Biochemist: The target is an AbiEii/AbiGii toxin family nucleotidyl transferase from an Acidimicrobiia bacterium.

Target sequence: MDTADRLERIAAALAERGVNFVVIGGWAVEAQGYQLSYKTEDIDFTPDLGPDNLDRLSQALYDLDAKIRVDDQSLAFNHTGESLGRARVWNLTCDNGDFDLTFHPSGLDGYQQLIKSSHLVSVEVDGRRITFPCADLADIVHSKRTADRAKDNQVLPLLEAQLEQRIRDTTRHLGQNTDLGL

Starting minibinder: PPPFSGFDFNDPNFPDDEDNPFAPRLPFPQVDPQGLLALLRRLMGRSPAVARRAQRLLRRFERWLAAQ

The predicted pose of the binder on its target:
């Protein structure tokens, strides 16, 4: 099974427990048809911090047998919705791959902001169609600019060019729609 | 209770000094101590950078134990 196909199983496990989340980072970029300069090796989520949602998140993590990722090792831990919500980030791993829970991505107000501009993506997992939101490219670019990390700075020009092209295409389309046949 | 962070092993400053008010708290109450010690023993045998981070994490764990 391809790494990308395994990673979508993590999103499916969260979705099937009714967890409210937005997928961010490189996986979300690729899932929407944008180009990256690297192959995605993990998947990143921003879950909602509501107590009931955090409880469902904890249940989904037990379904995945998720462990804390430490270098190339894994460390079992006990968690509840409450204890998950006490951290800003969880670096995790499971049999399906590596994933992060980032409640407060740089420059964003988390789930509540991300969900407003998000785009639904569908995947097929074991014959079932699973649908979940991915962050808009503009939010991803903004968050990467704010984080100003070396790894983000390497990919950021490619993402900015694609965002600019999307804006140009929208502007041209609107101009065509308002042009009265001059 | 104060917020804590997970293990961000890709951060070159990880684990930071717990006396730093900006240092992330670690989830030691949530992990099995024997599992953590076995993991740290394995990491001590890796590259010097990984071994240094494992040694700092062990010191943080020992200080946390002493405070219990």

Structural biologist: All structures and binding outcomes here are computed, and none has been tested experimentally.

Biochemist: The binder's loop residue Q30 hydrogen-bonds to target N78 and S83, while G35 in its first helix grazes target L75. Are Q30I and G35Y predicted to disrupt association?

Structural biologist: Yes, and no reliable pose emerges. Isoleucine cannot make glutamine's side-chain hydrogen bonds, and tyrosine may crowd the helix. The starting design remains the reference.

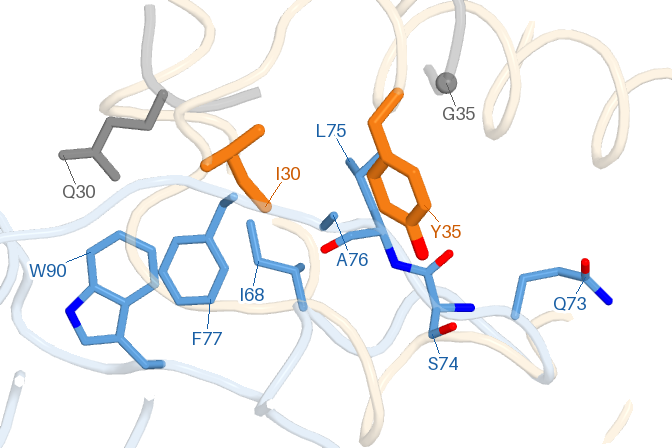
Q30I and G35Y overlaid on the earlier pose near target L75 and F77, with old side chains gray, new ones orange and target residues blue. Dashes in these pictures mark polar contacts in a single prediction; only those that persist from model to model count as bonds in the text.

Biochemist: Binder P3, in a loop, brushes target R86. What do P3M and G35P do to predicted affinity?

Structural biologist: Nothing meaningful, so neither is kept. M3 rests against target R86 and P35 still grazes target L75, but the extra packing brings no clear benefit.

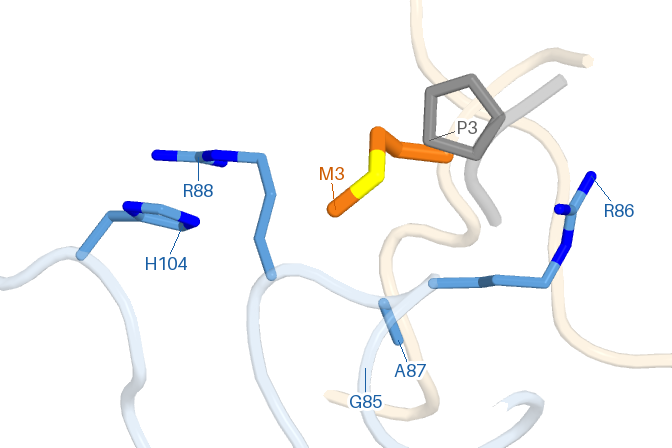
P3M beside target R86, A87 and R88.

Biochemist: In the binder's loops, F9 lies against target V70 and D71, while L26 has no lasting contact. True or false: F9L with L26I weakens predicted binding.

Structural biologist: False, it strengthens, and this becomes the reference. L9 keeps both contacts and I26 reaches target L75, plausibly burying more hydrophobic surface. Their shares cannot be separated.

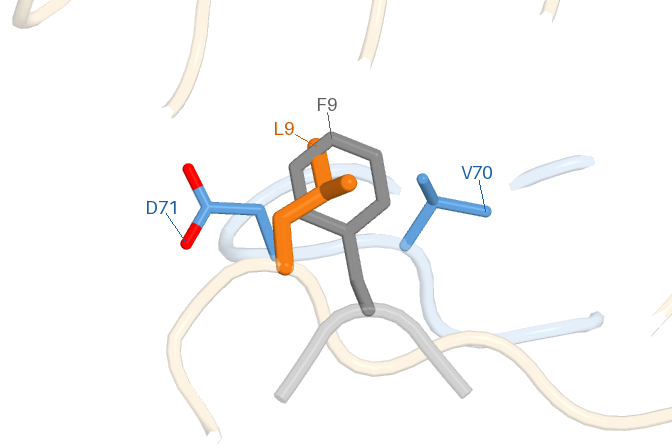
F9L beside target V70 and D71.

Biochemist: On the first helix, L36 contacts target L75, and R42 lies along target Q73 and hydrogen-bonds to it. Are L36Y and R42S expected to disrupt association?

Structural biologist: Yes, severely, leaving no dependable pose. Tyrosine may not fit leucine's space, and serine is probably too short to reach target Q73.

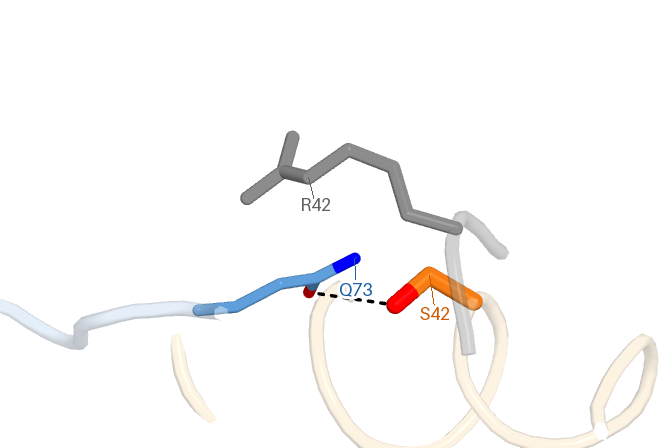
R42S beside target Q73.

Biochemist: Loop residue F4 skims target residues 86 to 88, and Q30 pairs backbones with target N78. What do F4P and Q30P do to modelled affinity?

Structural biologist: They lower it sharply, and the binder's placement becomes uncertain. Proline lacks a backbone NH and a polar side chain, which could undo Q30's hydrogen bonds.

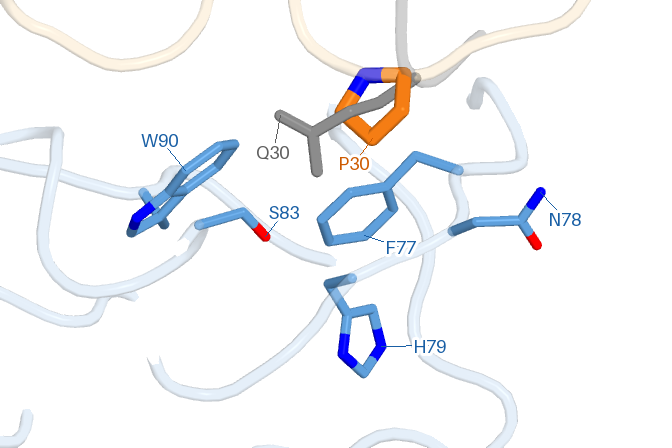
Q30P near target N78 and S83.

Biochemist: Neither loop residue P29 nor second-helix L58 steadily touches the target. True or false: P29D with L58R weakens predicted binding.

Structural biologist: False, it strengthens, and both join the reference. Neither new residue makes a steady contact, so the interface doesn't explain the gain.

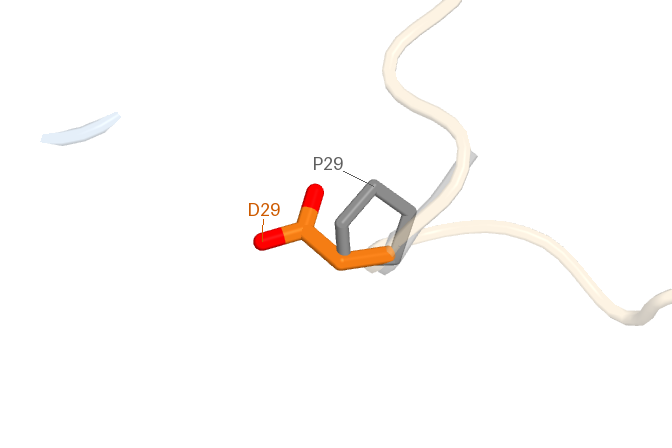
P29D, with no target residue close enough to draw.

Biochemist: In the N-terminal loop, G6 grazes target V89 and N91, and N10 hydrogen-bonds to target D71. Are G6N and N10S predicted to disrupt association?

Structural biologist: No, they promote it and are carried forward. N6 hydrogen-bonds to target N91. S10 only brushes target D71, but the backbones of binder F7 and L9 now bond to that residue, perhaps seating the loop better.

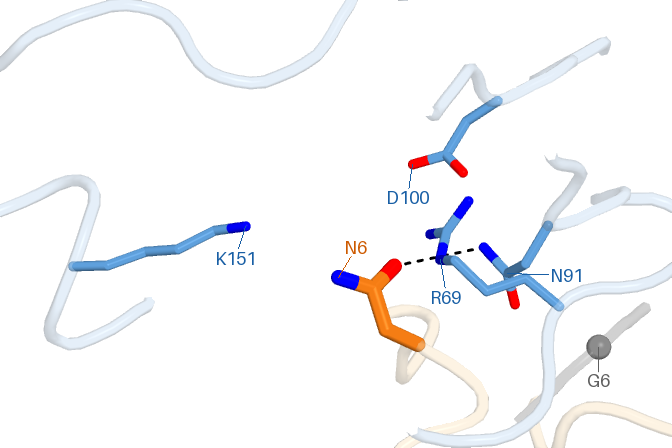
G6N near target R69 and N91, with the old binder overlaid on the new pose.

Biochemist: Loop residue N13 and second-helix A49 have no regular target contacts. What do N13D and A49R do to computed affinity?

Structural biologist: They raise it, so both enter the reference. Neither gains a contact, and any effect through the binder's own fold or charge is conjecture.

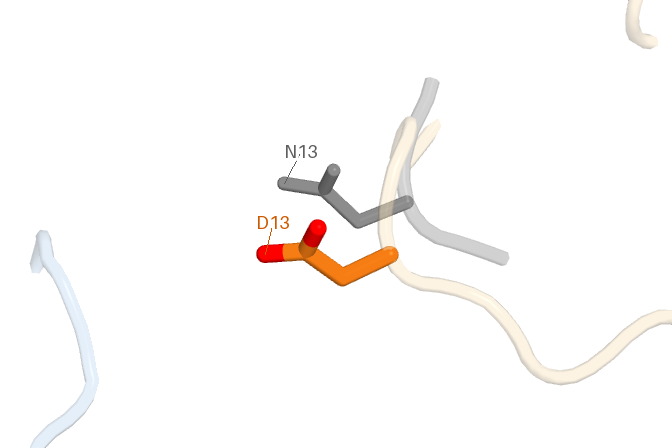
N13D, with no target residue close enough to draw.

Biochemist: Binder F7 nestles against target V70 and N91, and S10 brushes target D71. True or false: F7I with S10N weakens predicted binding.

Structural biologist: True, greatly. I7 keeps its backbone bonds and target V70 but stops packing against target N91, while N10 only grazes target D71. Earlier references carried N10, so I suspect the loss of the broad aromatic ring.

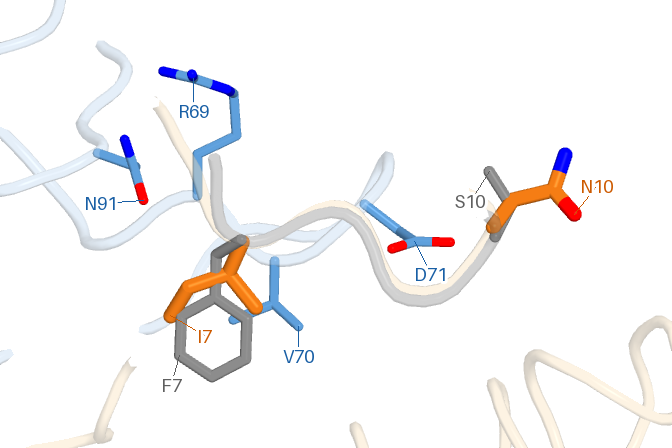
F7I and S10N near target V70, D71 and N91.

Biochemist: Near the binder's N-terminus, P2 skims target A147, while L36 sits against target L75. Are P2F and L36E expected to disrupt association?

Structural biologist: Yes, badly, with no trustworthy pose. A carboxylate is a poor partner for leucine, though P2F may contribute too.

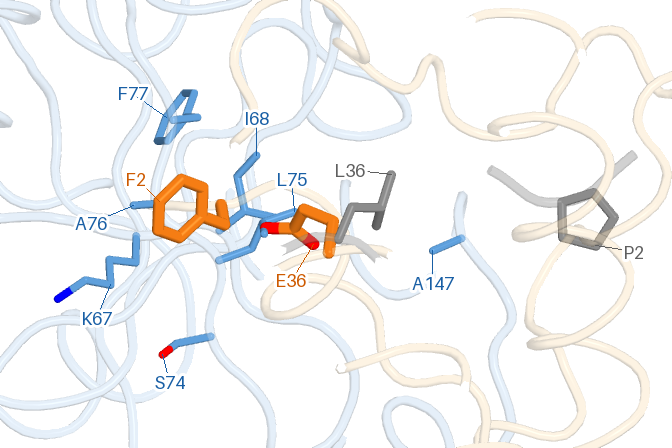
L36E and P2F overlaid on the earlier pose near target L75 and A147.

Biochemist: Loop residue D8 lies near the similarly charged target D71, and first-helix L39 covers target V70 and Q73. What do D8E and L39A do to predicted affinity?

Structural biologist: They lower it greatly, and the binder shifts. E8 has no steady contact, A39 makes only a backbone bond to target Q73, and binder F7 loses its hold on target V70, D71 and N91. Alanine probably leaves a hydrophobic gap.

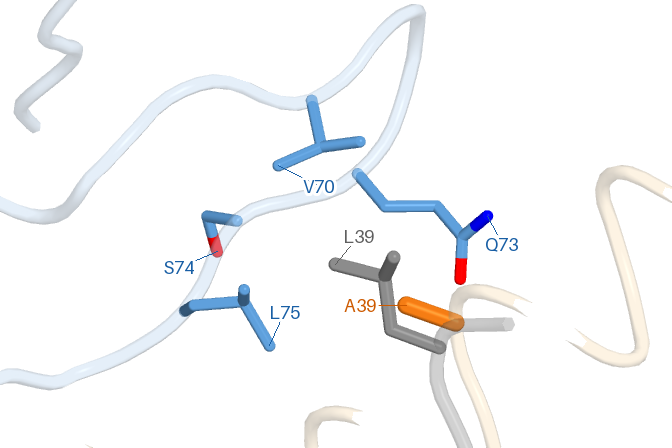
L39A near target V70, Q73 and L75.

Biochemist: Take binder D8 again, with Q30, which bonds to target N78 and S83. True or false: D8E with Q30P weakens predicted binding.

Structural biologist: True, drastically, and no convincing pose remains. Lost hydrogen bonds at position 30 could explain it, but both mutations have already appeared in much weaker variants.

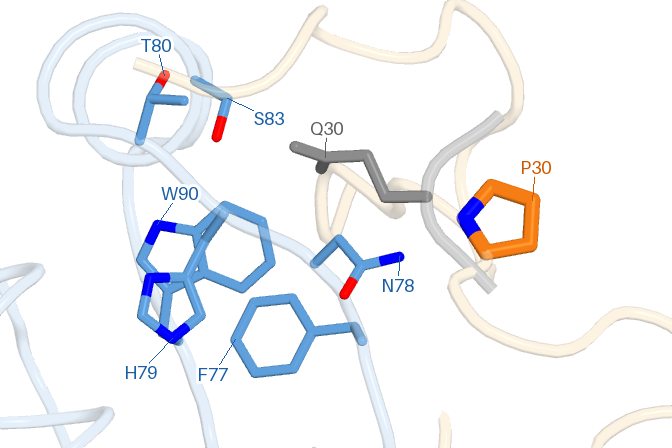
Q30P overlaid on the earlier pose near target N78 and S83.

Biochemist: Binder L9 contacts target V70 and D71. Is L9F, together with Q30P, predicted to disrupt association?

Structural biologist: Yes, severely, again without a reliable pose. The starting design docked with F9, so suspicion falls mainly on proline at 30.

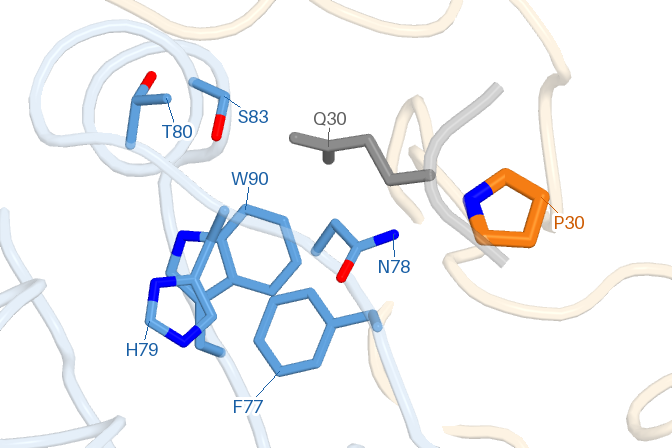
Q30P overlaid on the earlier pose near target F77, N78 and S83.

Biochemist: L36 touches target L75, and R46, just past the first helix, forms a salt bridge with target D72. What do L36I and R46H do to modelled affinity?

Structural biologist: They lower it steeply, leaving the pose unresolved. Histidine is shorter and mostly neutral, so the bridge probably goes. Isoleucine's branching may also fit the helix less well.

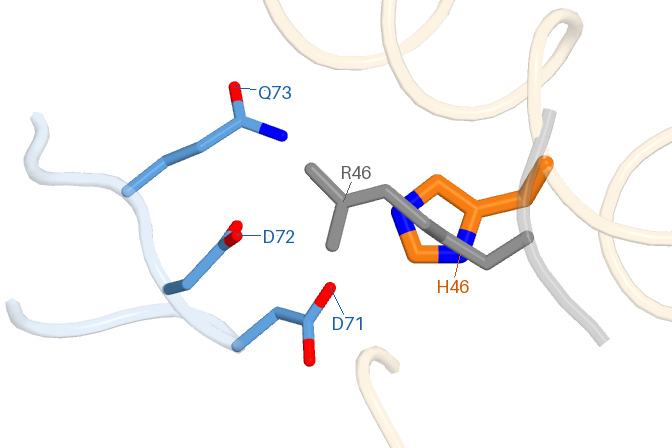
R46H near target D71, D72 and Q73.

Biochemist: Binder D8 and R46 neighbour target D71 and D72, respectively. True or false: D8K with R46V weakens predicted binding.

Structural biologist: True, by a wide margin. Neither new residue holds a contact, the pose moves, and binder F7 and L9 lose their backbone bonds to target D71. Removing a like charge evidently cannot rescue this pair, perhaps because the salt bridge also disappears.

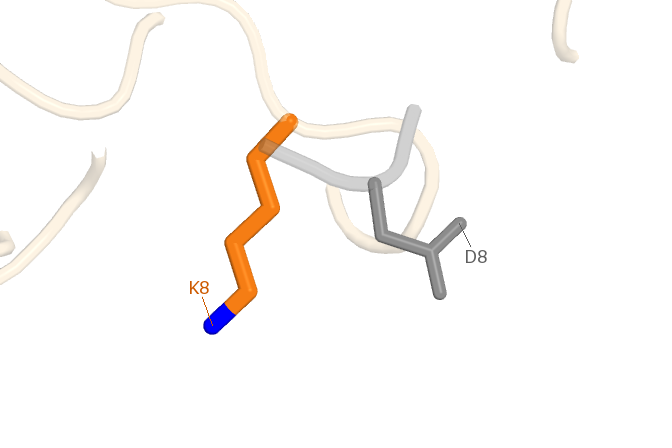
D8K, with the old binder overlaid on the new pose and no target residue close enough to draw.

Biochemist: First-helix L43 leans on target D71 and Q73, while P2 skims target A147. Are P2F and L43E expected to disrupt association?

Structural biologist: Yes, strongly. F2 finds no steady partner. E43 hydrogen-bonds to target Q73 but sits beside the acidic target D71 and D72, where repulsion is likely.

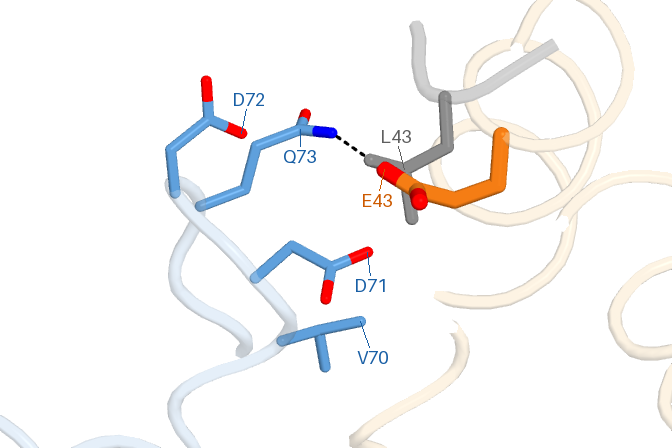
L43E near target D71, D72 and Q73.

Biochemist: F7 packs against target V70 and N91, and R42 bonds to target Q73. What do F7L and R42G do to predicted affinity?

Structural biologist: They lower it greatly. L7 loses target N91, G42 has no steady contact, and binder L43 loses its packing too. Leucine may be too small, and glycine may loosen the helix.

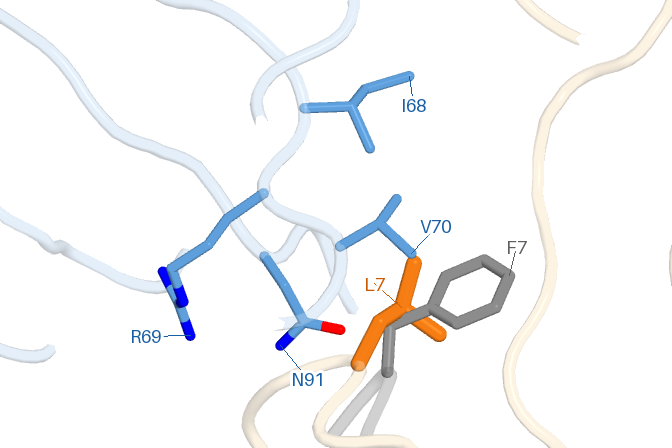
F7L near target V70 and N91.

Biochemist: Which design is best overall, and what does this target want?

Structural biologist: The best carries G6N, F9L, N10S, N13D, L26I, P29D, A49R and L58R. It is predicted to bind far better than the start, with a confidently modelled interface.

Final sequence: PPPFSNFDLSDPDFPDDEDNPFAPRIPFDQVDPQGLLALLRRLMGRSPRVARRAQRLRRRFERWLAAQ

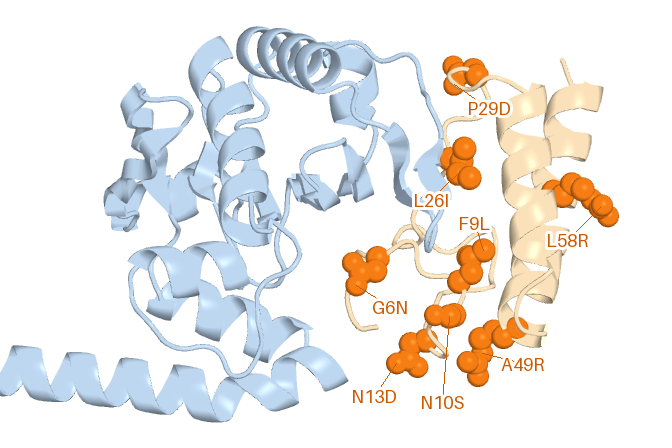
The final complex, with the target pale blue, the binder pale orange and side chains differing from the start as orange spheres.

Structural biologist: The predictions favor hydrophobic cover for target V70 and L75, supplied by binder F7, L9, I26, V31, L36 and L39, with binder P27 against target I68 and W90. Position 7 appears to need its aromatic ring, and 36 its leucine.

They also favor keeping the polar anchors: binder Q30 with target N78 and S83, binder R42 with target Q73, binder R46 with target D72, and the N-terminal loop's backbone bonds to target D71 and N91. Charged residues are accommodated away from the interface, at binder positions 13, 29, 49 and 58.

They disfavor proline at binder position 30, acids at 36 or 43, and shorter side chains at 39, 42 or 46. Because every variant pairs two mutations, these preferences for individual positions remain inferences.